The target was an archaeal Lrp/AsnC family transcriptional regulator, possibly just one domain of it. Its site was a sheet face and the exposed strand along its edge.

Target sequence: MVTAYVLVTAKSGMEREIFAQLEDIKQVKKVYEIFGEWDLIAEVVVKELPELDVIISEKIRVIPEVEMTSTLIAVE

The starting design was a 93-residue minibinder: SEKVRVVLFEVSRETGLRLTPELKARARAIVAESPDSVVVFAYDGDDPDYSDLLDNPKIHVTPLPERRGDIAEYVRFLIAAMREAVAEQRRRQ

The two are predicted to dock like this:
């Protein structure tokens, strides 16, 4: 299993809507709300790295009000 | 399935976020939304007065490390602070 933290910036005022959409993704286990340089952190757990790339590209970055993402792989 | 909402405010020169009466009111509103909500203030630089918030057990305050390291270490610190606040809340329930 691979755990990653996907850092997200959001269009102003859309943070709560994006939070809800991220929570609906099966592989997203927890979403953290931050008022800082990033707006949200999604904890994503996948079987293998290729699935992570699919989740980011096809489920997270397609959300219209998501402006930027950055991914950190958790080393266990 | 237990839902715990956690929100972190980064009060620092880098973000420009300041501990104003408006920000304190926002934090109180967030923790009032549900029994499971917690707020964490992570601060850097000046030592703001959090004393009027610390009577609320759902509001937590932690200093940011002076040396944050790279982005991965910084993010791990924020997540750890938020996870500790959630764990603390659960112990009180």
């Amino acid at each position: 299993m691979v755990t990653a933290y996907v850092l997200v910036t959001a269009k102003s005022g859309m943070e709560r809507e994006i939070f809800a959409q991220l929570e609906d993704i099966k592989q997203v286990k927890k979403v953290y709300e931050i008022f800082g340089e990033w707006d949200l952190i999604a904890e994503v757990v996948v079987k293998e790295l290729p699935e992570l790339d699919v989740i980011i590209s096809e489920k997270i970055r397609v959300i219209p009000e998501v402006e930027m993402t950055s991914t950190l792989i958790a080393v266990e | 399935s237990e839902k715990v909402r956690v929100v972190l405010f980064e009060v620092s020169r880098e973000t420009g976020l300041r501990l104003t009466p408006e920000l304190k009111a926002r934090a109180r509103a967030i923790v009032a939304e549900s029994p499971d909500s917690v707020v964490v203030f992570a601060y850097d630089g000046d030592d703001p007065d959090y004393s009027d918030l610390l009577d609320n057990p759902k509001i937590h305050v932690t200093p940011l490390p002076e040396r944050r390291g790279d982005i991965a270490e910084y993010v791990r610190f924020l997540i750890a602070a938020m996870r500790e606040a959630v764990a603390e809340q659960r112990r009180r329930q």

The binder's first strand paired with target E33 and F35, while its second helix lay across target Y5, L7, Y32, I41 and L72. All structures and binding effects here were computed and would need experimental confirmation. Swaps always refer to binder residues, and the baseline means the best design up to that point.

The predicted binding call for R5E+L8I+R26A+E33L was a large loss. On the binder's first strand, R5 had formed a salt bridge with target E33, and L8 had made backbone hydrogen bonds to the target's edge strand. In the first helix, binder R26 had touched target F35, and binder E33 had paired with target R16. The variant could not be placed reliably, perhaps because both salt bridges were removed at once.

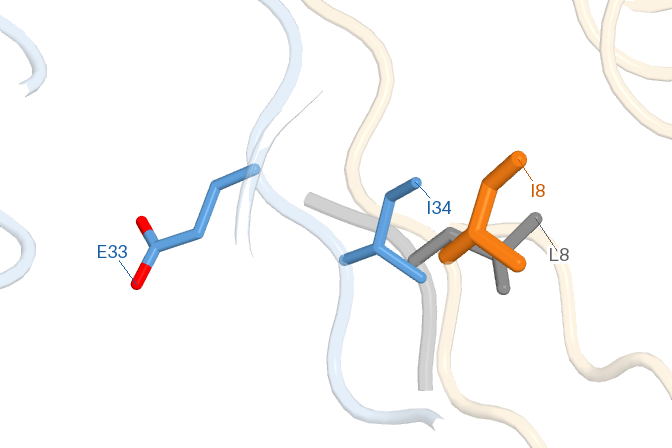
L8I beside target E33 and I34, with the old side chain gray, the new one orange and target residues blue. Each close-up shows one of several predicted models, with close polar atoms joined by dashes; the text counts only contacts that most of the models share.

The modelled effect of T15S on binding was favorable. This loop position touched target G36 before and after, but binder E10 gained a hydrogen bond to the backbone of target E37, despite their like charges. Dropping threonine's methyl group may have let the loop settle closer. T15S entered the baseline.

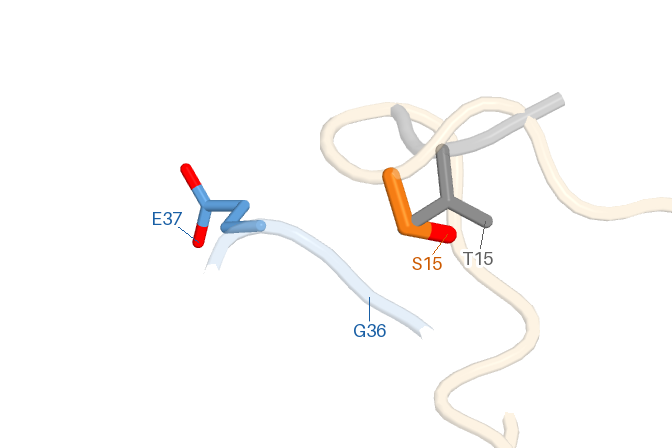
T15S near target G36 and E37.

It seemed from the prediction that V4A+E10R+R26Q+A72R bound far less strongly than the baseline. Binder E10 had held the backbone of target F35 and E37, binder R26 had leaned on that F35, and binder V4 and A72 had only grazed the target. No dependable complex emerged. An arginine beside hydrophobic target L72 was one plausible problem.

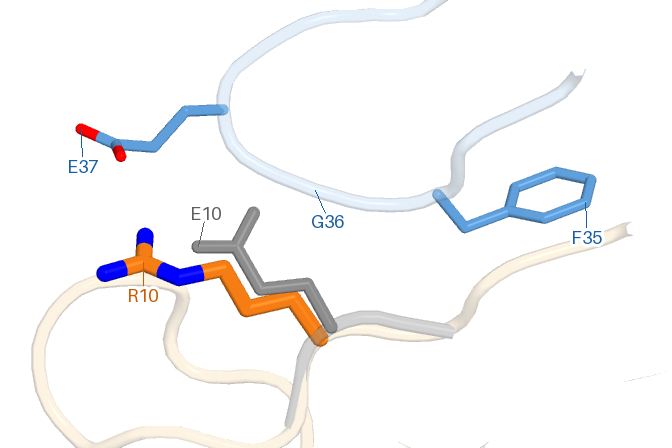
E10R, overlaid on the earlier design's pose, with target F35, G36 and E37.

With L8D+E14Q+R67I+I79L, predicted engagement faded sharply. Binder L8 had covered target I34, loop residues E14 and R67 had met target E37, and helix residue I79 had sat among target Y5, Y32 and I41. The new arrangement was too uncertain to read. Aspartate is a poor strand former and costly to bury, which made L8D a suspect, although the R67 salt bridge was also removed.

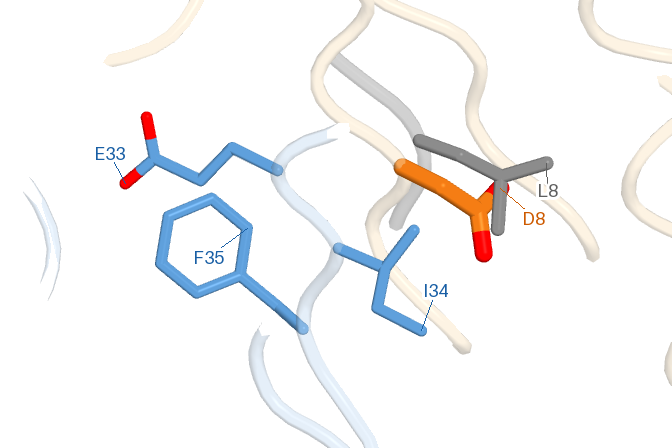
L8D alongside target E33, I34 and F35.

With P63D+E73A+I79V+V86E, the binder was expected to bind more avidly. Binder positions 63 and 73 stayed off the interface, and the smaller V79 kept isoleucine's partners, target Y5, Y32 and I41. Further along that helix, E86 formed a salt bridge with target K30, where valine had made no lasting contact. Binder I71 also reached target L72, and binder V75 reached target Y5, suggesting a better seated helix. All four swaps were carried forward, with none individually proven.

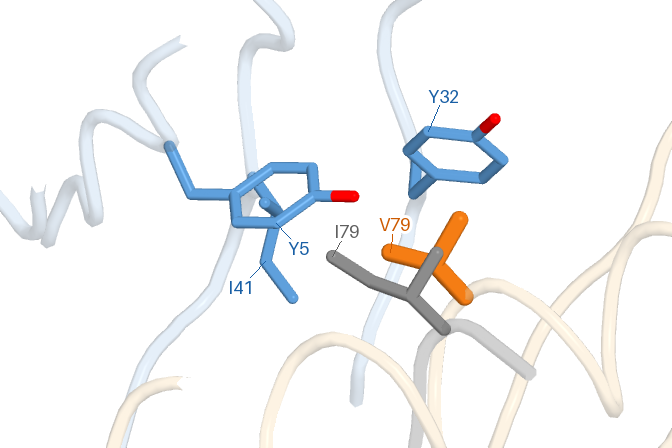
I79V among target Y5, Y32 and I41.

For R5K+I71A+L78K+E86L, the computed call was a heavy loss. Binder K5 did not reproduce arginine's contacts with target R16 and E33, so positive charge alone apparently fell short here. In the second helix, A71 let go of target L72, K78 lost a faint touch on target I34, and L86 could not form a salt bridge with target K30.

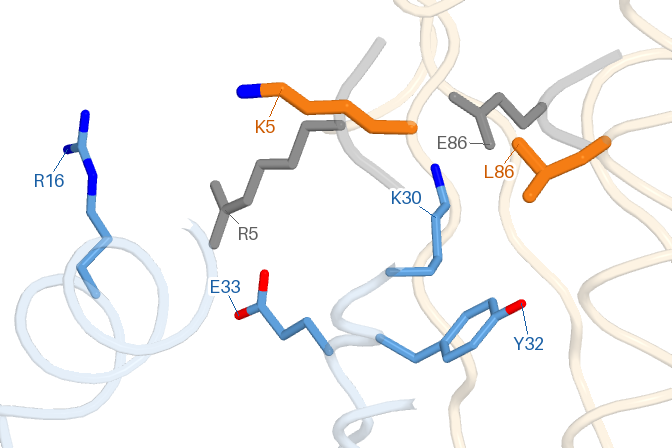
R5K and E86L with target R16, K30, Y32 and E33.

The predicted effect of R5L was strongly detrimental. Leucine found target F19 but gave up the salt bridge to target E33 and the contact with target R16. Binder V75 and R83 also lost packing across the site. This single swap suggested that arginine helped position the whole binder, even with the like-charged target R16 nearby.

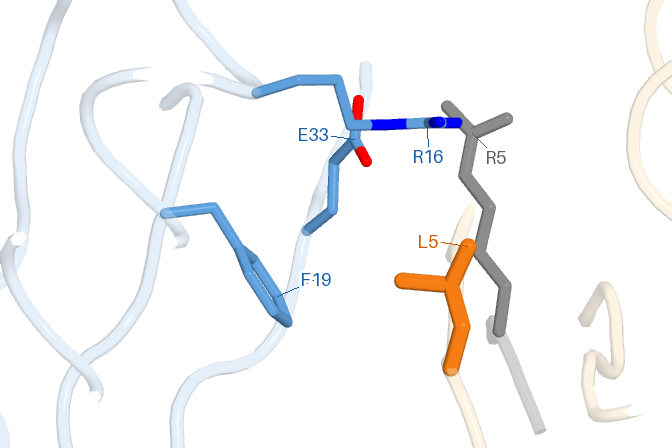
R5L near target R16, F19 and E33.

The K3Q+R5A+I30M+E86Q variant appeared in the model to bind much more weakly than the baseline. Binder positions 3, 5 and 86 lost their salt bridges to target E23, E33 and K30, respectively, while M30 brushed target F35 as isoleucine had. New contacts from binder V6 and E14 evidently did not compensate.

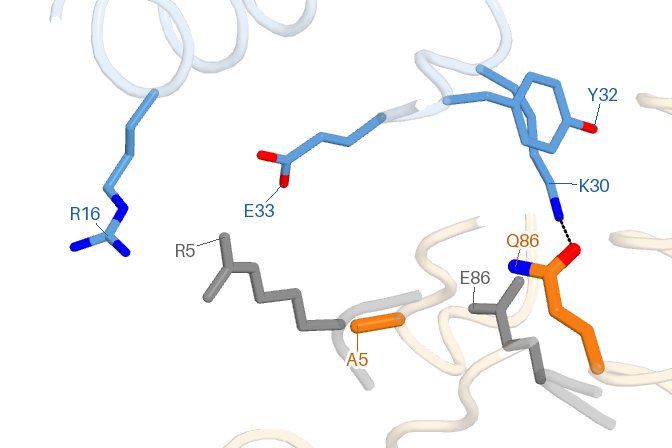
R5A and E86Q with target R16, K30, Y32 and E33.

For K3D+S37A+D63P+E86A, predicted engagement remained about steady, and the baseline was retained. Binder positions 37 and 63 were away from the target, while D3 and A86 gave up the bridges to target E23 and K30. Those peripheral pairs therefore looked dispensable, which pointed to R5A as the likelier problem in the previous variant.

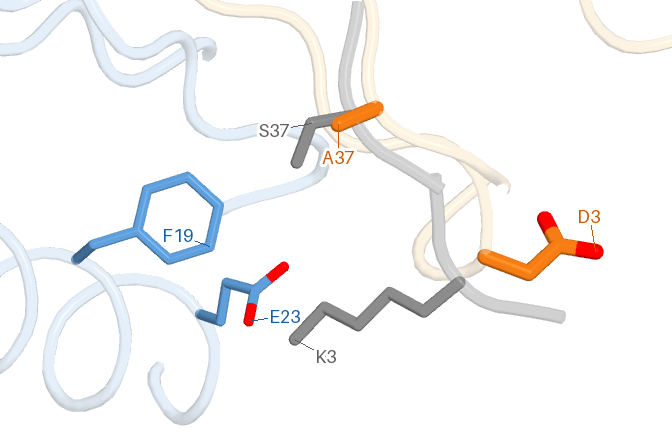
K3D and S37A, with target F19 and E23.

With K3N+L8F+E14K+L17W, the binder was predicted to bind far less avidly. Binder N3 lost the bridge to target E23, but F8 kept the strand pairing, W17 still touched target F35, and K14 gained a salt bridge to target E37. However, binder R5 and V7 lost packing against target E33. The bulkier aromatics may have nudged the strand out of place.

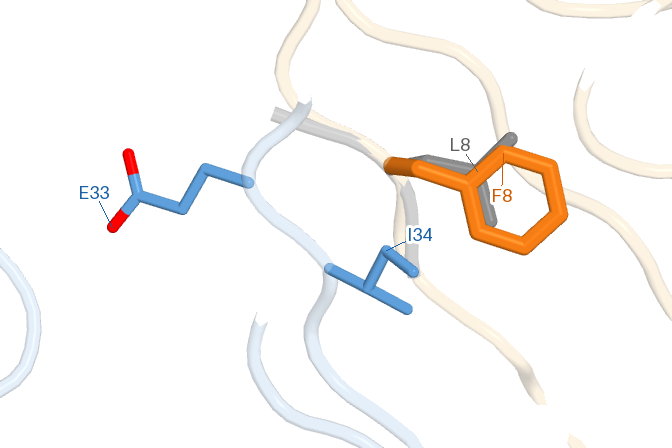
L8F beside target E33 and I34.

The modelled call for R67A+R76W+M82A+E86D was a large loss. Binder R67 and E86 had paired with target E37 and K30, while helix residues R76 and M82 had rested on target Y5 and the Y32 to I34 stretch, respectively. No trustworthy placement was found. Alanine at 82 could have left a gap, or tryptophan at 76 could have crowded the sheet.

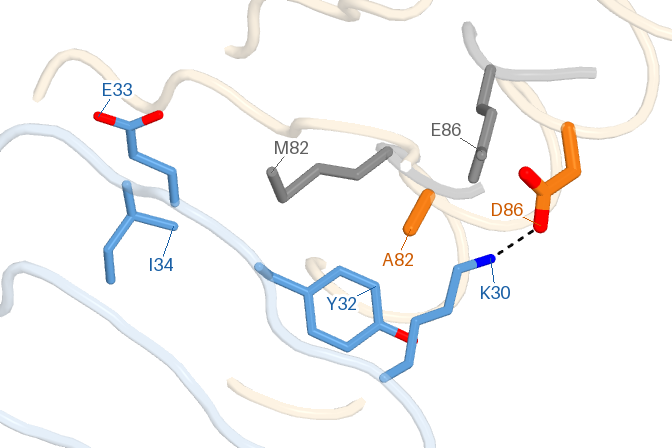
M82A and E86D near target K30, Y32, E33 and I34.

The computed effect of F9Y+R26A+A72S+R83K was detrimental. Binder Y9 and S72 kept much the same contacts as their predecessors, but A26 no longer reached target F35. In the second helix, K83 preserved the salt bridge to target E43 while losing arginine's hydrogen bond to target Y32. Either loss could have mattered.

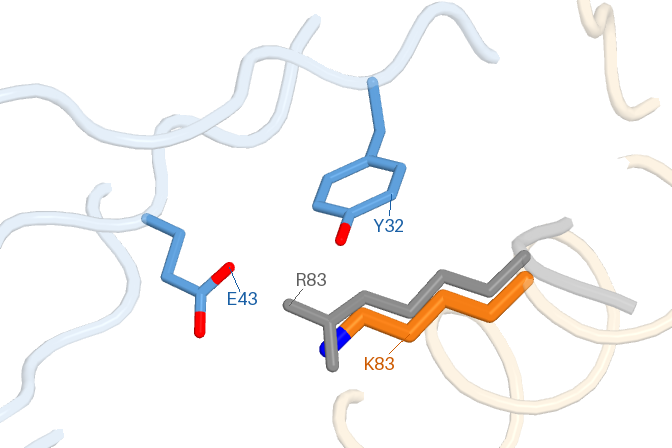
R83K with target Y32 and E43.

It seemed that L23V+I71F+R76L+R90L bound more strongly than the baseline in the prediction. Binder positions 23 and 90 had no persistent target contact. In the second helix, F71 added target L7 to the L72 that isoleucine had touched, and L76 added target L72 to arginine's Y5. Binder Y74 and L78 also gained target W38 and I41, respectively, though binder V75 left that I41. Fuller hydrophobic coverage of the sheet was the likely benefit, and all four swaps joined the baseline.

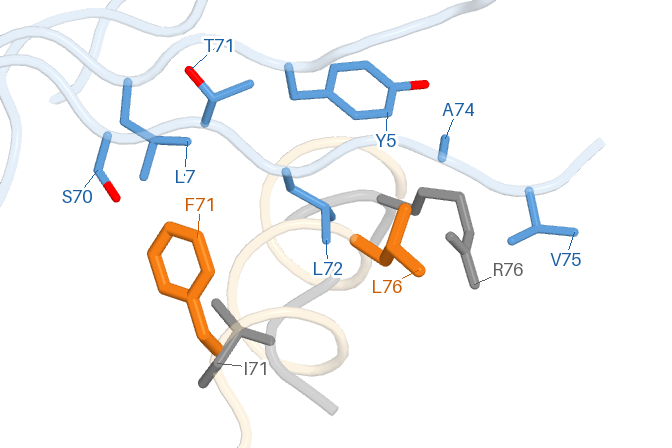
I71F and R76L with target residues including Y5, L7 and L72.

The V7N+L8M+R67H+F71E variant's modelled engagement dropped steeply. Binder M8 kept the strand pairing, but N7 only skimmed target E33 and F35, which valine had covered, and binder R5 lost its salt bridge. Binder H67 released target E37, while E71 lost target L7 and put a charge against target L72. Polar groups probably suited these hydrophobic contacts poorly.

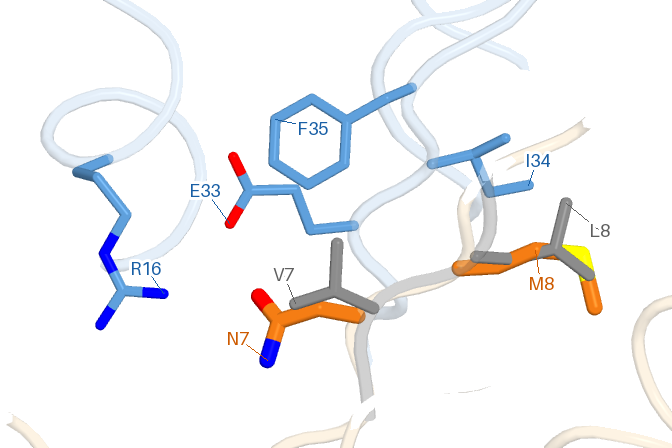
L8M and V7N near target R16, E33, I34 and F35.

With L17V+F71S+V75L+V79A, the binder was expected to hold the target less avidly. Binder V17 kept target F35 and added G36, and L75 retained valine's partners. However, S71 lost target L7 and scarcely reached L72, while A79 kept target Y32 but lost Y5 and I41. Both side chains were probably too small to cover the sheet.

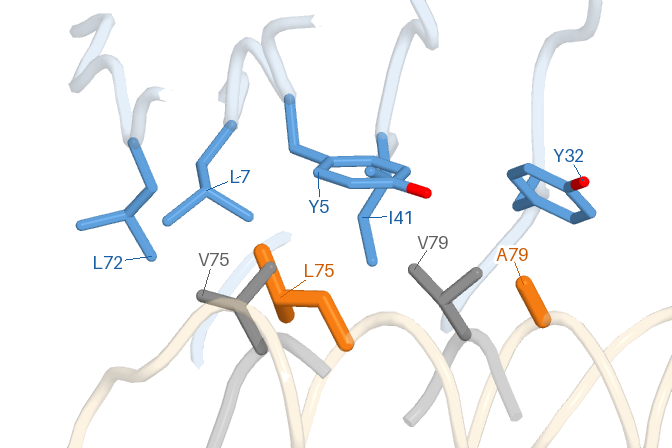
V75L and V79A against target Y5, L7, Y32, I41 and L72.

The predicted call for Y50P was a loss. Neither residue at this loop position made lasting contact with the target, yet binder F71 and L76 came away from target L72, and binder Y74 from target W38. Proline may have altered the fold supporting the helix, but the contacts did not establish a cause.

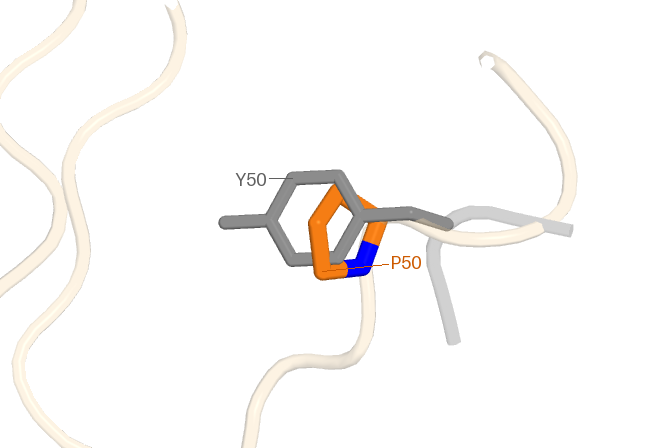
Y50P, with no target residue close enough to be drawn.

The modelled effect of M82Y was unfavorable. Methionine had lain against target Y32 and I34, whereas tyrosine kept Y32 and traded I34 for target K30 and E33. Binder V79 also lost target I41. The rigid ring likely fitted less well than the flexible methionine.

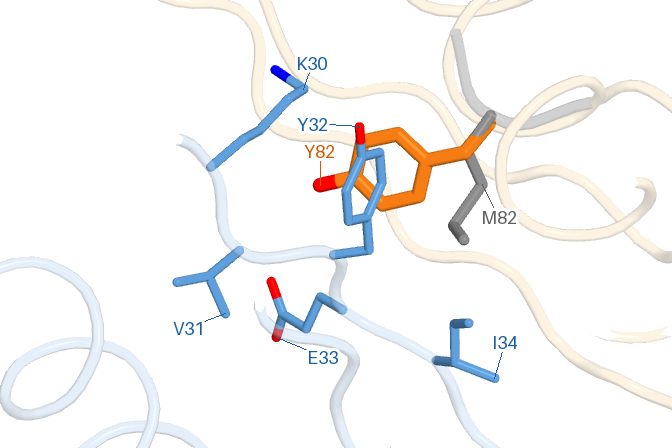
M82Y along target K30 through I34.

The best design overall carried T15S, P63D+E73A+I79V+V86E and L23V+I71F+R76L+R90L. It was predicted to bind far better than the start, with a confidently modelled interface.

Final sequence: SEKVRVVLFEVSRESGLRLTPEVKARARAIVAESPDSVVVFAYDGDDPDYSDLLDNPKIHVTDLPERRGDFAAYVLFLVAAMREAEAEQLRRQ

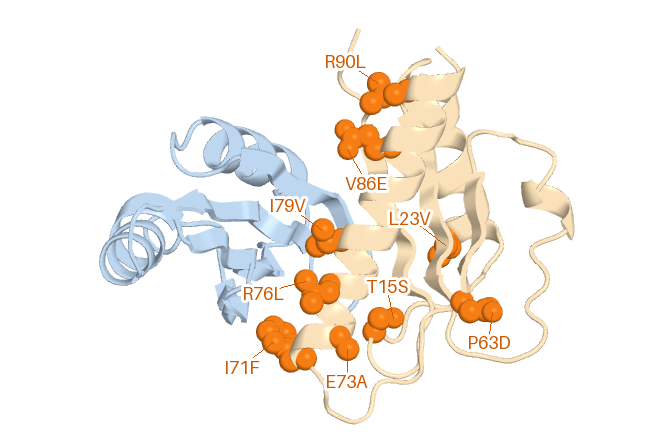
The final complex, with the target pale blue, the binder pale orange and side chains that differ from the start as orange spheres.

Overall, the predictions favored a binder strand paired with target E33 and F35 through the backbone of binder L8 and E10, with hydrophobic V7 and F9 alongside, arginine at 5 bridging to target E33, and serine in the loop at 15. Across the sheet, they favored a hydrophobic helix face: binder F71, V75, L76 and V79 over target Y5, L7, I41 and L72, and flexible M82 against target Y32 and I34. Binder R67 and R83 paired with target E37 and E43 at the rim, while the bridges from binder 3 and 86 appeared optional.

The clearest things to avoid, each tested alone, were leucine at binder position 5, proline at 50 and tyrosine at 82. Grouped swaps argued more tentatively against any other replacement of binder R5 or L8, small or charged residues at 71, alanine at 79, and shortening R26.